Interviewer: An exposed arginine stands beside a hydrophobic patch at this site on ClpS, the Clp protease adapter from Alphaproteobacteria. We start with a 73-residue minibinder.

Target: MTDPTTPSPPDDGGEAGIAVKTKPRTQRPPLYKVLLLNDDFTPMEFVVHILERLFGMTHAQAIEIMLTVHRKGVAVVGVFSHEIAETKVAQVMELARRQQHPLQCTMEKE

Starting binder: DYNERIAATLDRLEREEEEVARRFLARVRREGAGSPEMKAEIARFGRRLRAFFRFVGRERRAVRRRVAAELAQ

Modelled complex:
């Protein structure tokens, strides 16, 4: 009686189990862009100040981003988790309102 | 240094704004300046340029003031 020597290599699709079912939806929460919109009334110096204070830009970086807003109408000023993006938007809006500037700040999913 | 980086950024942004202005003026030459739409675009672009150069002028003066203060120390 011959013995079968049927080794069965079980290593096919080994990666299939890893991929998908375990964590795809929970591995990384979505990120959000914070956007600054241009208007004709908010002082450019105020926008530079906001970018330095709330987004950690150097003065030179803040000037460049402020002029991008001025030229293009909108610029991304940071990318954050949902909760941090909401906080940044609220902080921008509060500072602008306190100074009676019409500056608009919003966020969108990246 | 801080002041040098700002001055270099302003120099670059001025060169970029000059190129944008050259392209805009070339477009005006091609399309003509007579239509109400083009006249409005020319006025808006003029306001943009004035705002840009007013801001850059203030920043350059601020750089000069800071450098002068550093030298007086």
């Amino acid at each position: 009686m011959t013995d079968p020597t049927t080794p069965s290599p079980p290593d096919d699709g080994g990666e299939a189990g890893i991929a998908v079912k375990t964590k795809p939806r929970t591995q990384r929460p979505p990120l959000y862009k914070v956007l600054l919109l241009n208007d004709d009334f908010t002082p450019m110096e105020f926008v530079v100040h906001i970018l330095e204070r709330l987004f950690g830009m150097t003065h030179a970086q803040a000037i460049e981003i402020m002029l991008t807003v001025h030229r293009k109408g909108v610029a991304v000023v940071g990318v954050f988790s949902h909760e941090i993006a909401e906080t940044k938007v609220a902080q921008v809006m509060e500072l602008a309102r306190r100074q009676q500037h019409p500056l608009q700040c919003t966020m969108e999913k990246e | 240094d801080y002041n040098e980086r700002i001055a270099a950024t302003l120099d670059r942004l001025e060169r970029e704004e000059e190129e944008v202005a050259r392209r805009f003026l070339a477009r005006v030459r091609r399309e003509g300046a007579g239509s109400p739409e083009m006249k409005a675009e020319i006025a808006r672009f003029g306001r943009r340029l004035r705002a840009f150069f007013r801001f850059v002028g203030r920043e350059r003066r601020a750089v000069r003031r800071r450098v002068a203060a550093e030298l007086a120390q």

How do they meet?

Designer: The target's Arg71 pairs with Glu16 and Glu17 on the binder's first helix. From the second helix, Phe52 and Phe55 cover the patch, and Glu59 reaches the target's His59. All structures and outcomes here are predictions, with no measured affinities behind them.

Interviewer: Each candidate mutates the best binder so far, the reference. Claim: glutamate 17 to tryptophan makes a better binder. Agree or disagree?

Designer: Disagree; predicted binding is worse. The ring lies against the target's His70 and Arg71, but that apparently cannot replace the lost salt bridge to Arg71.

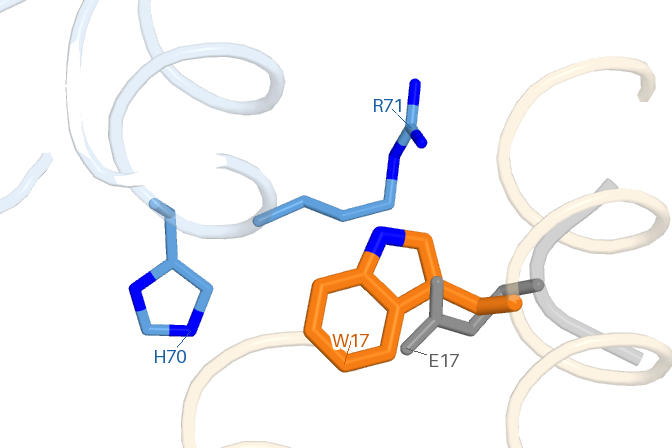
Glutamate 17 to tryptophan near the target's His70 and Arg71, with the old side chain gray, the new one orange and target residues blue. Dashes in these pictures mark polar contacts in a single prediction; the discussion ignores those that don't recur across predictions.

Interviewer: Does arginine 48 to glutamine, with alanine 51 to tryptophan, outperform the reference?

Designer: No, it is predicted to do far worse, with no reliable pose. Arg48 rests against the target's Arg71, and Ala51 grazes its Met44 and His70. Lost packing or added bulk could be responsible.

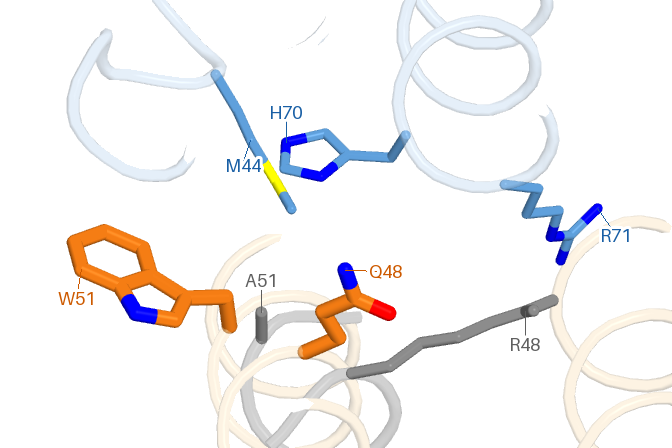
Arginine 48 to glutamine and alanine 51 to tryptophan, with the target's Met44, His70 and Arg71.

Interviewer: Would phenylalanine 55 to glutamate, with glutamate 59 to lysine, hold the target more firmly?

Designer: No, far less firmly in the prediction, which finds no convincing complex. Phe55 nestles among the target's Met44, Glu45, Val48, Ile63 and Met66, unpromising surroundings for an acid. Glu59, which hydrogen-bonds to the target's His59, reverses charge too, so neither mutation can be singled out.

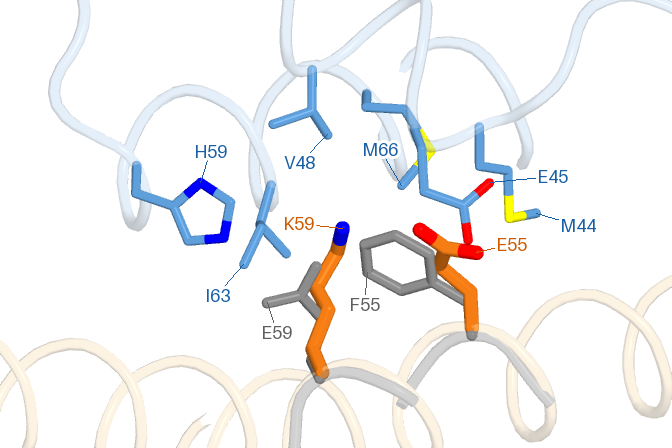
Phenylalanine 55 to glutamate and glutamate 59 to lysine, overlaid on the reference pose near the target's Met44, His59 and Ile63.

Interviewer: Claim: glutamate 16 to leucine improves binding. Agree?

Designer: Disagree; it is predicted to be far worse, and its placement is uncertain. Leucine cannot keep the salt bridge to the target's Arg71, which suggests that this charge pair helps position the binder.

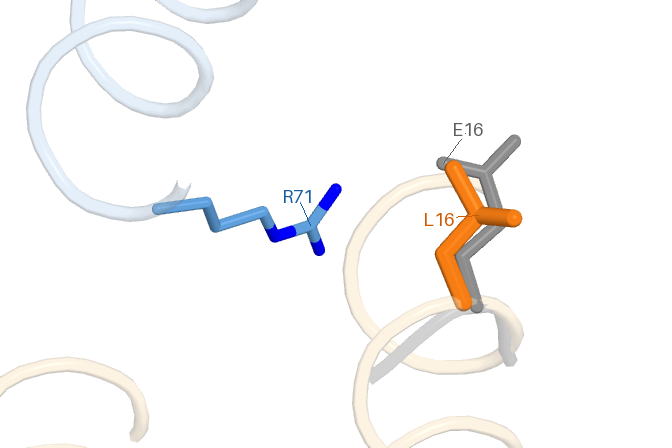
Glutamate 16 to leucine, overlaid on the reference pose beside the target's Arg71.

Interviewer: Does leucine 10 to lysine beat the reference?

Designer: No, it falls far short computationally, without a dependable pose. Leu10 only brushes the target's Ile63, but lysine may put a charge where the binder needs hydrophobic packing.

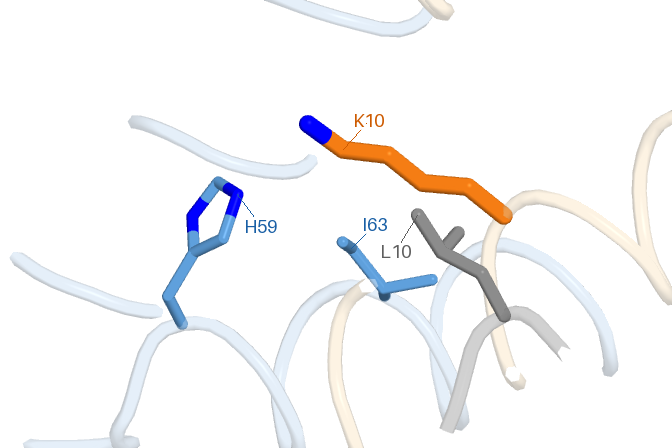
Leucine 10 to lysine, with the target's His59 and Ile63.

Interviewer: Does glutamate 59 to tyrosine tighten the grip?

Designer: No, the predicted grip is far weaker, and no clear pose emerges. Glutamate hydrogen-bonds to the target's His59 and lies against Ile63. A bulky ring probably cannot reproduce that fit.

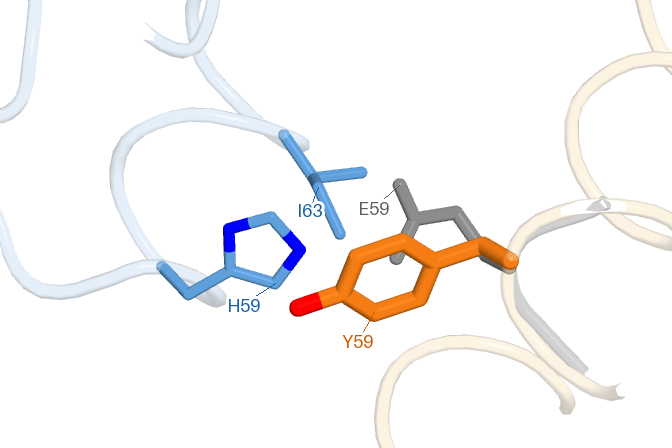
Glutamate 59 to tyrosine, overlaid on the reference pose near the target's His59 and Ile63.

Interviewer: Claim: phenylalanine 52 to glutamine binds better. Agree?

Designer: Disagree; modelled binding is far worse, with no trustworthy arrangement. The ring covers the target's Leu67, and a polar amide is presumably a poor partner for that leucine.

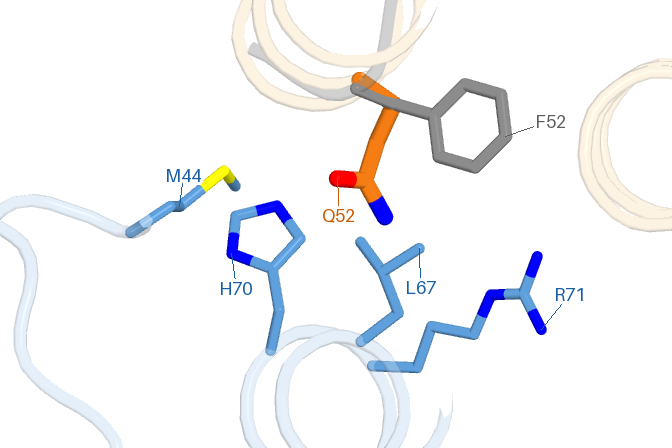
Phenylalanine 52 to glutamine, overlaid on the reference pose near the target's Met44, Leu67, His70 and Arg71.

Interviewer: Does arginine 5 to leucine, with phenylalanine 55 to methionine, outperform the reference?

Designer: No, it is predicted to do far worse and docks unconvincingly. Arg5 just skims the target's Ala60, whereas Phe55 fills the hydrophobic patch. I suspect the missing ring, but this pair cannot establish that.

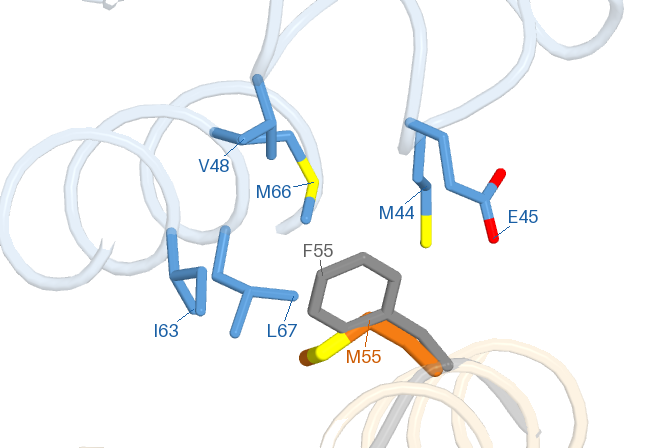
Phenylalanine 55 to methionine, overlaid on the reference pose among the target's Met44, Val48, Ile63 and Met66.

Interviewer: I'm curious whether threonine 9 to tyrosine holds the target more firmly.

Designer: No, far less firmly by prediction, with the pose in doubt. Thr9 has only a glancing contact with the target's Ala60, and tyrosine may be too large for the gap.

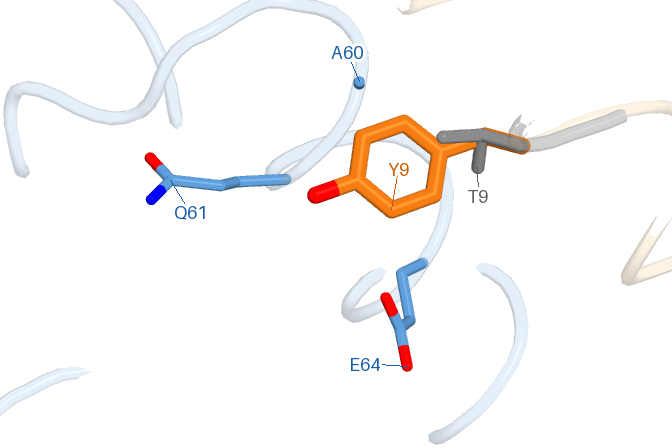
Threonine 9 to tyrosine, overlaid on the reference pose near the target's Ala60, Gln61 and Glu64.

Interviewer: Claim: alanine 51 to histidine is an improvement. Agree?

Designer: Disagree; predicted binding is worse. Alanine grazes the target's Met44 and His70, while histidine grazes only Met44. Such faint contacts explain little, though the extra size evidently buys no packing.

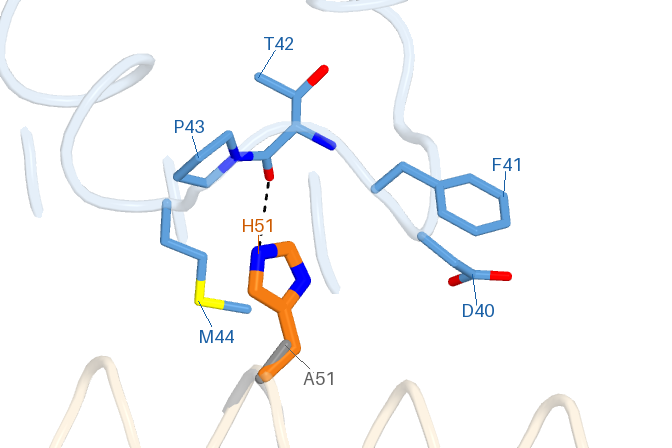
Alanine 51 to histidine, with the old binder overlaid on the new pose near the target's Asp40, Phe41 and Met44.

Interviewer: Does tyrosine 2 to glutamine outperform the reference?

Designer: No, they are predicted to perform alike. Tyrosine leans on the target's His59 and glutamine hardly reaches it, so that ring seems dispensable.

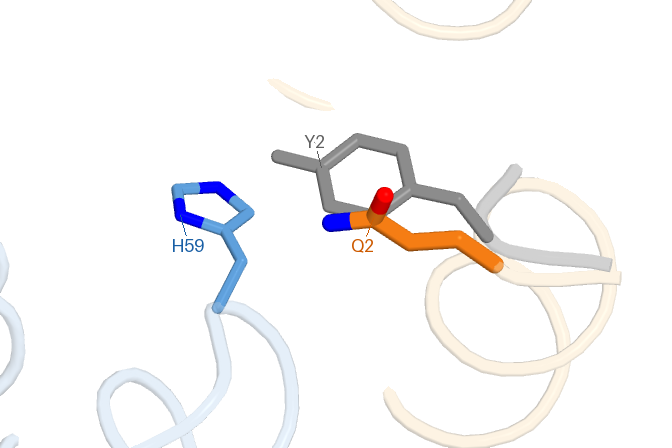
Tyrosine 2 to glutamine beside the target's His59.

Interviewer: Would tyrosine 2 to glutamate, with arginine 23 to glutamate, bind more firmly?

Designer: Yes, more firmly in the prediction, and this becomes the reference. Glu2 trades the ring's packing for light contact with the target's Thr58, His59 and Ala60. Position 23 has no lasting target contact before or after. A less positive binder might suit this site, but the contacts don't explain the gain, and neither mutation can be credited alone.

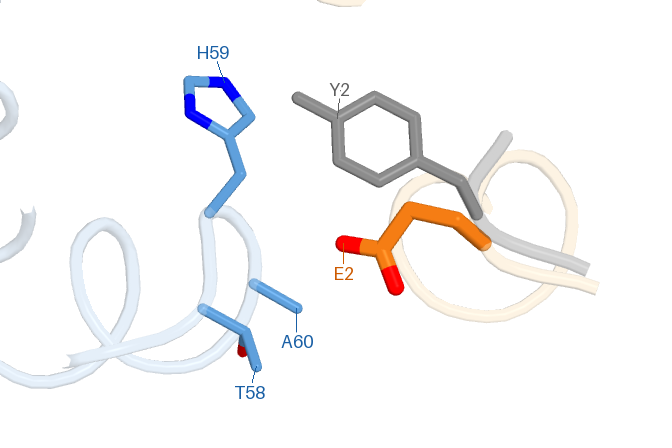
Tyrosine 2 to glutamate, with the target's Thr58, His59 and Ala60.

Interviewer: Claim: leucine 10 to lysine, with arginine 48 to glutamine, improves on this reference. Agree?

Designer: Disagree; it is predicted to be far worse, with no settled pose. Here Leu10 sits against the target's Ile63, and Arg48 against its His70 and Arg71. Lysine alone was already damaging, so we learn little about the glutamine.

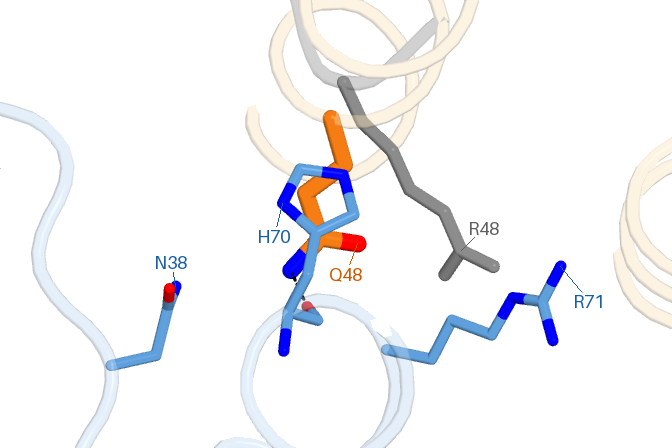
Arginine 48 to glutamine, with the target's Asn38, His70 and Arg71.

Interviewer: Does phenylalanine 55 to alanine do better?

Designer: No, far worse in the model, which cannot place it reliably. A methyl group cannot span the target's Met44, Val48, Ile63 and Met66. This mutation stands alone, so it supports Phe55 as an anchor.

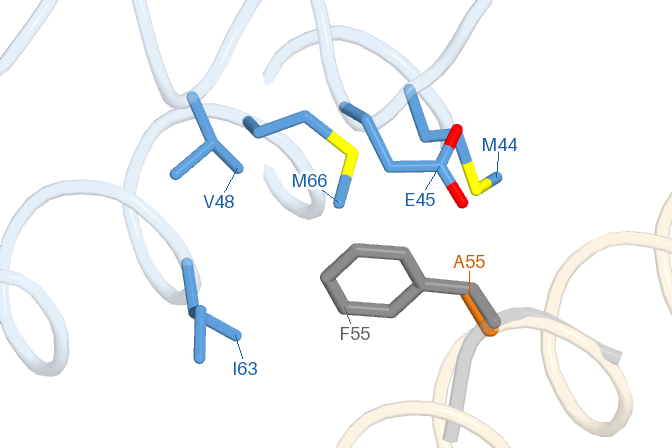
Phenylalanine 55 to alanine, overlaid on the reference pose among the target's Met44, Val48, Ile63 and Met66.

Interviewer: Does glutamate 59 to valine leave the target more firmly bound?

Designer: No, far less firmly, as computed. Valine keeps contact with the target's Ile63 but loses His59 and its hydrogen bond. The binder's Phe55 also shifts from Val48 toward Leu67. Together with the tyrosine result, this suggests that glutamate's particular reach and polarity matter.

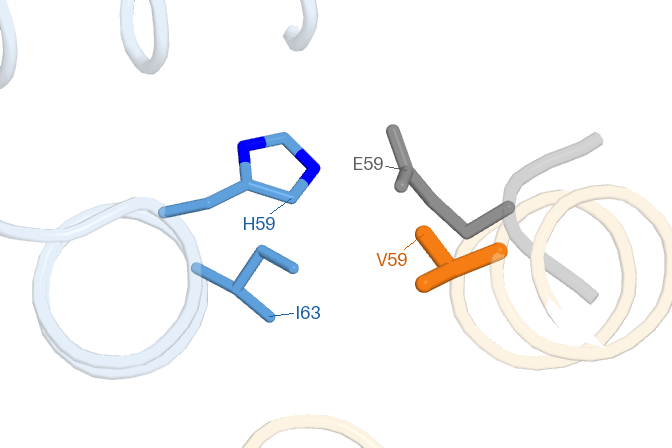
Glutamate 59 to valine, with the target's His59 and Ile63.

Interviewer: Claim: valine 20 to aspartate makes a better binder. Agree?

Designer: Agree; predicted binding is far better, and it becomes the reference. Valine has no steady contact, whereas aspartate adds a salt bridge to the target's Arg71. The binder's Glu17 and Phe52 now pack against that arginine too, and Phe55 reaches Leu67. Enclosing Arg71 seems to outweigh losing Leu10's packing on Ile63 and Leu13's backbone hydrogen bond to Arg71.

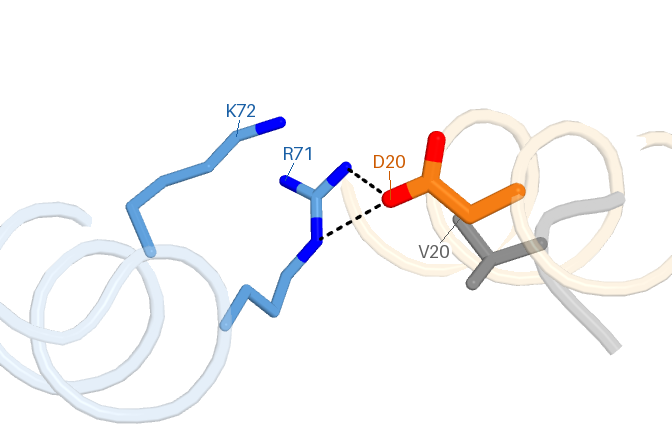
Valine 20 to aspartate, with the target's Arg71 and Lys72.

Interviewer: Does arginine 48 to glutamate outperform that?

Designer: No, it is predicted to do far worse. Despite their like charges, Arg48 packs against the target's Arg71 and hydrogen-bonds to its backbone, while also engaging His70. Glutamate loses those contacts and lands near the target's Asp40, which probably repels it. The binder's Glu17 and Phe52 also stop packing on Arg71.

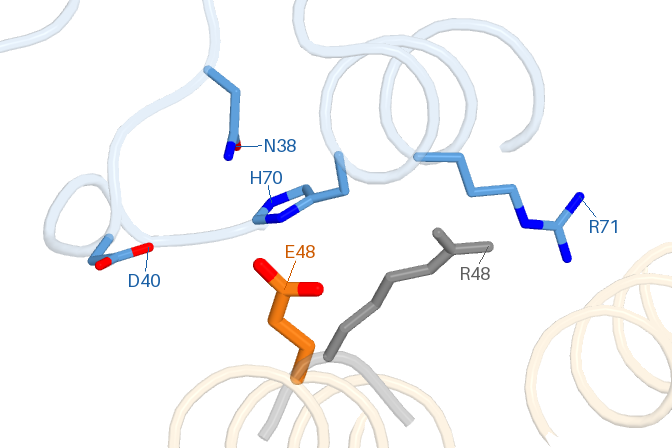
Arginine 48 to glutamate, with the target's Asn38, Asp40, His70 and Arg71.

Interviewer: I'm curious whether valine 56 to threonine gives a firmer hold.

Designer: Yes, the predicted hold is firmer, so this is the new reference. Both side chains merely brush the target's Leu67. The binder's Phe52 gains contact with His70, so the benefit may be indirect.

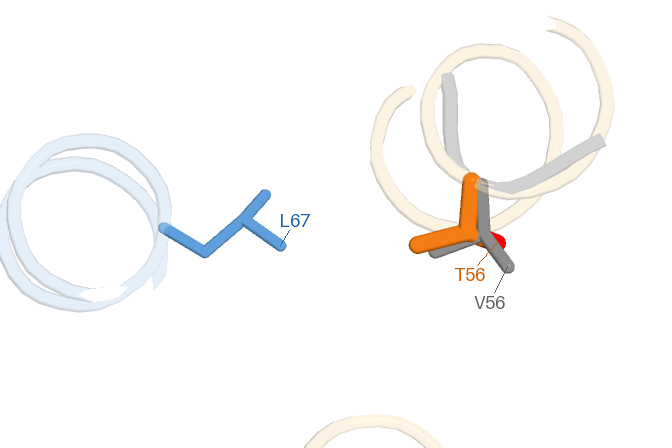
Valine 56 to threonine beside the target's Leu67.

Interviewer: Claim: leucine 13 to methionine binds better. Agree?

Designer: Disagree; the predictions are about equal, and leucine stays. Both pack against the target's Glu64 and Leu67, so either hydrophobic chain seems to serve.

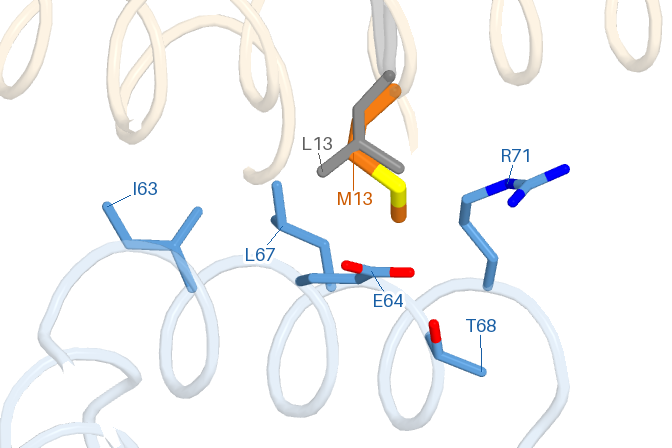
Leucine 13 to methionine, with the target's Glu64, Leu67 and Arg71.

Interviewer: Which design comes out best?

Designer: The one combining tyrosine 2 to glutamate, valine 20 to aspartate, arginine 23 to glutamate and valine 56 to threonine. It is predicted to bind far better than the start, with a confidently modelled interface in which Glu2 hydrogen-bonds to the backbone of the target's His59 and Ala60.

Final binder: DENERIAATLDRLEREEEEDAREFLARVRREGAGSPEMKAEIARFGRRLRAFFRFTGRERRAVRRRVAAELAQ

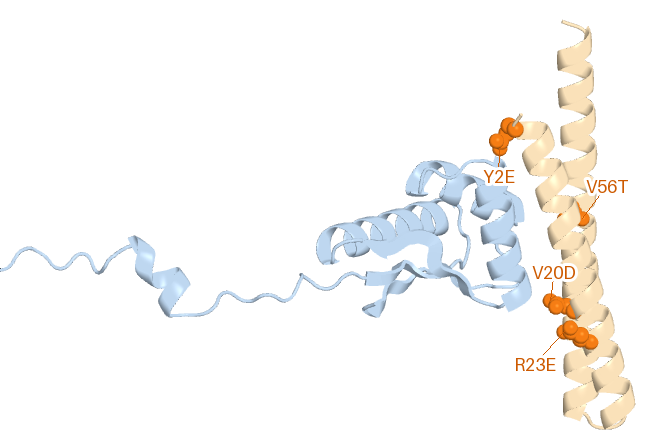
The final complex, with the target pale blue, the binder pale orange and side chains that differ from the start as orange spheres.

Interviewer: What does this target want from a binder?

Designer: The predictions favor acids at binder positions 16, 17 and 20 around the target's Arg71, with Arg48 lying alongside. They favor phenylalanines at 52 and 55 over the target's Met44, Val48, Ile63, Met66 and Leu67, hydrophobic chains at 10 and 13, and glutamate at 59 for the target's His59. Threonine is preferred to valine at 56. The binder's Arg12 and Arg58 pair with the target's Glu64 and Glu45, though neither is tested by mutation.

The predictions argue against large rings at 9 and 51, lysine at 10 and an acid at 48. They also disfavor giving up either phenylalanine, or trading the glutamates at 16, 17 or 59 for hydrophobic bulk.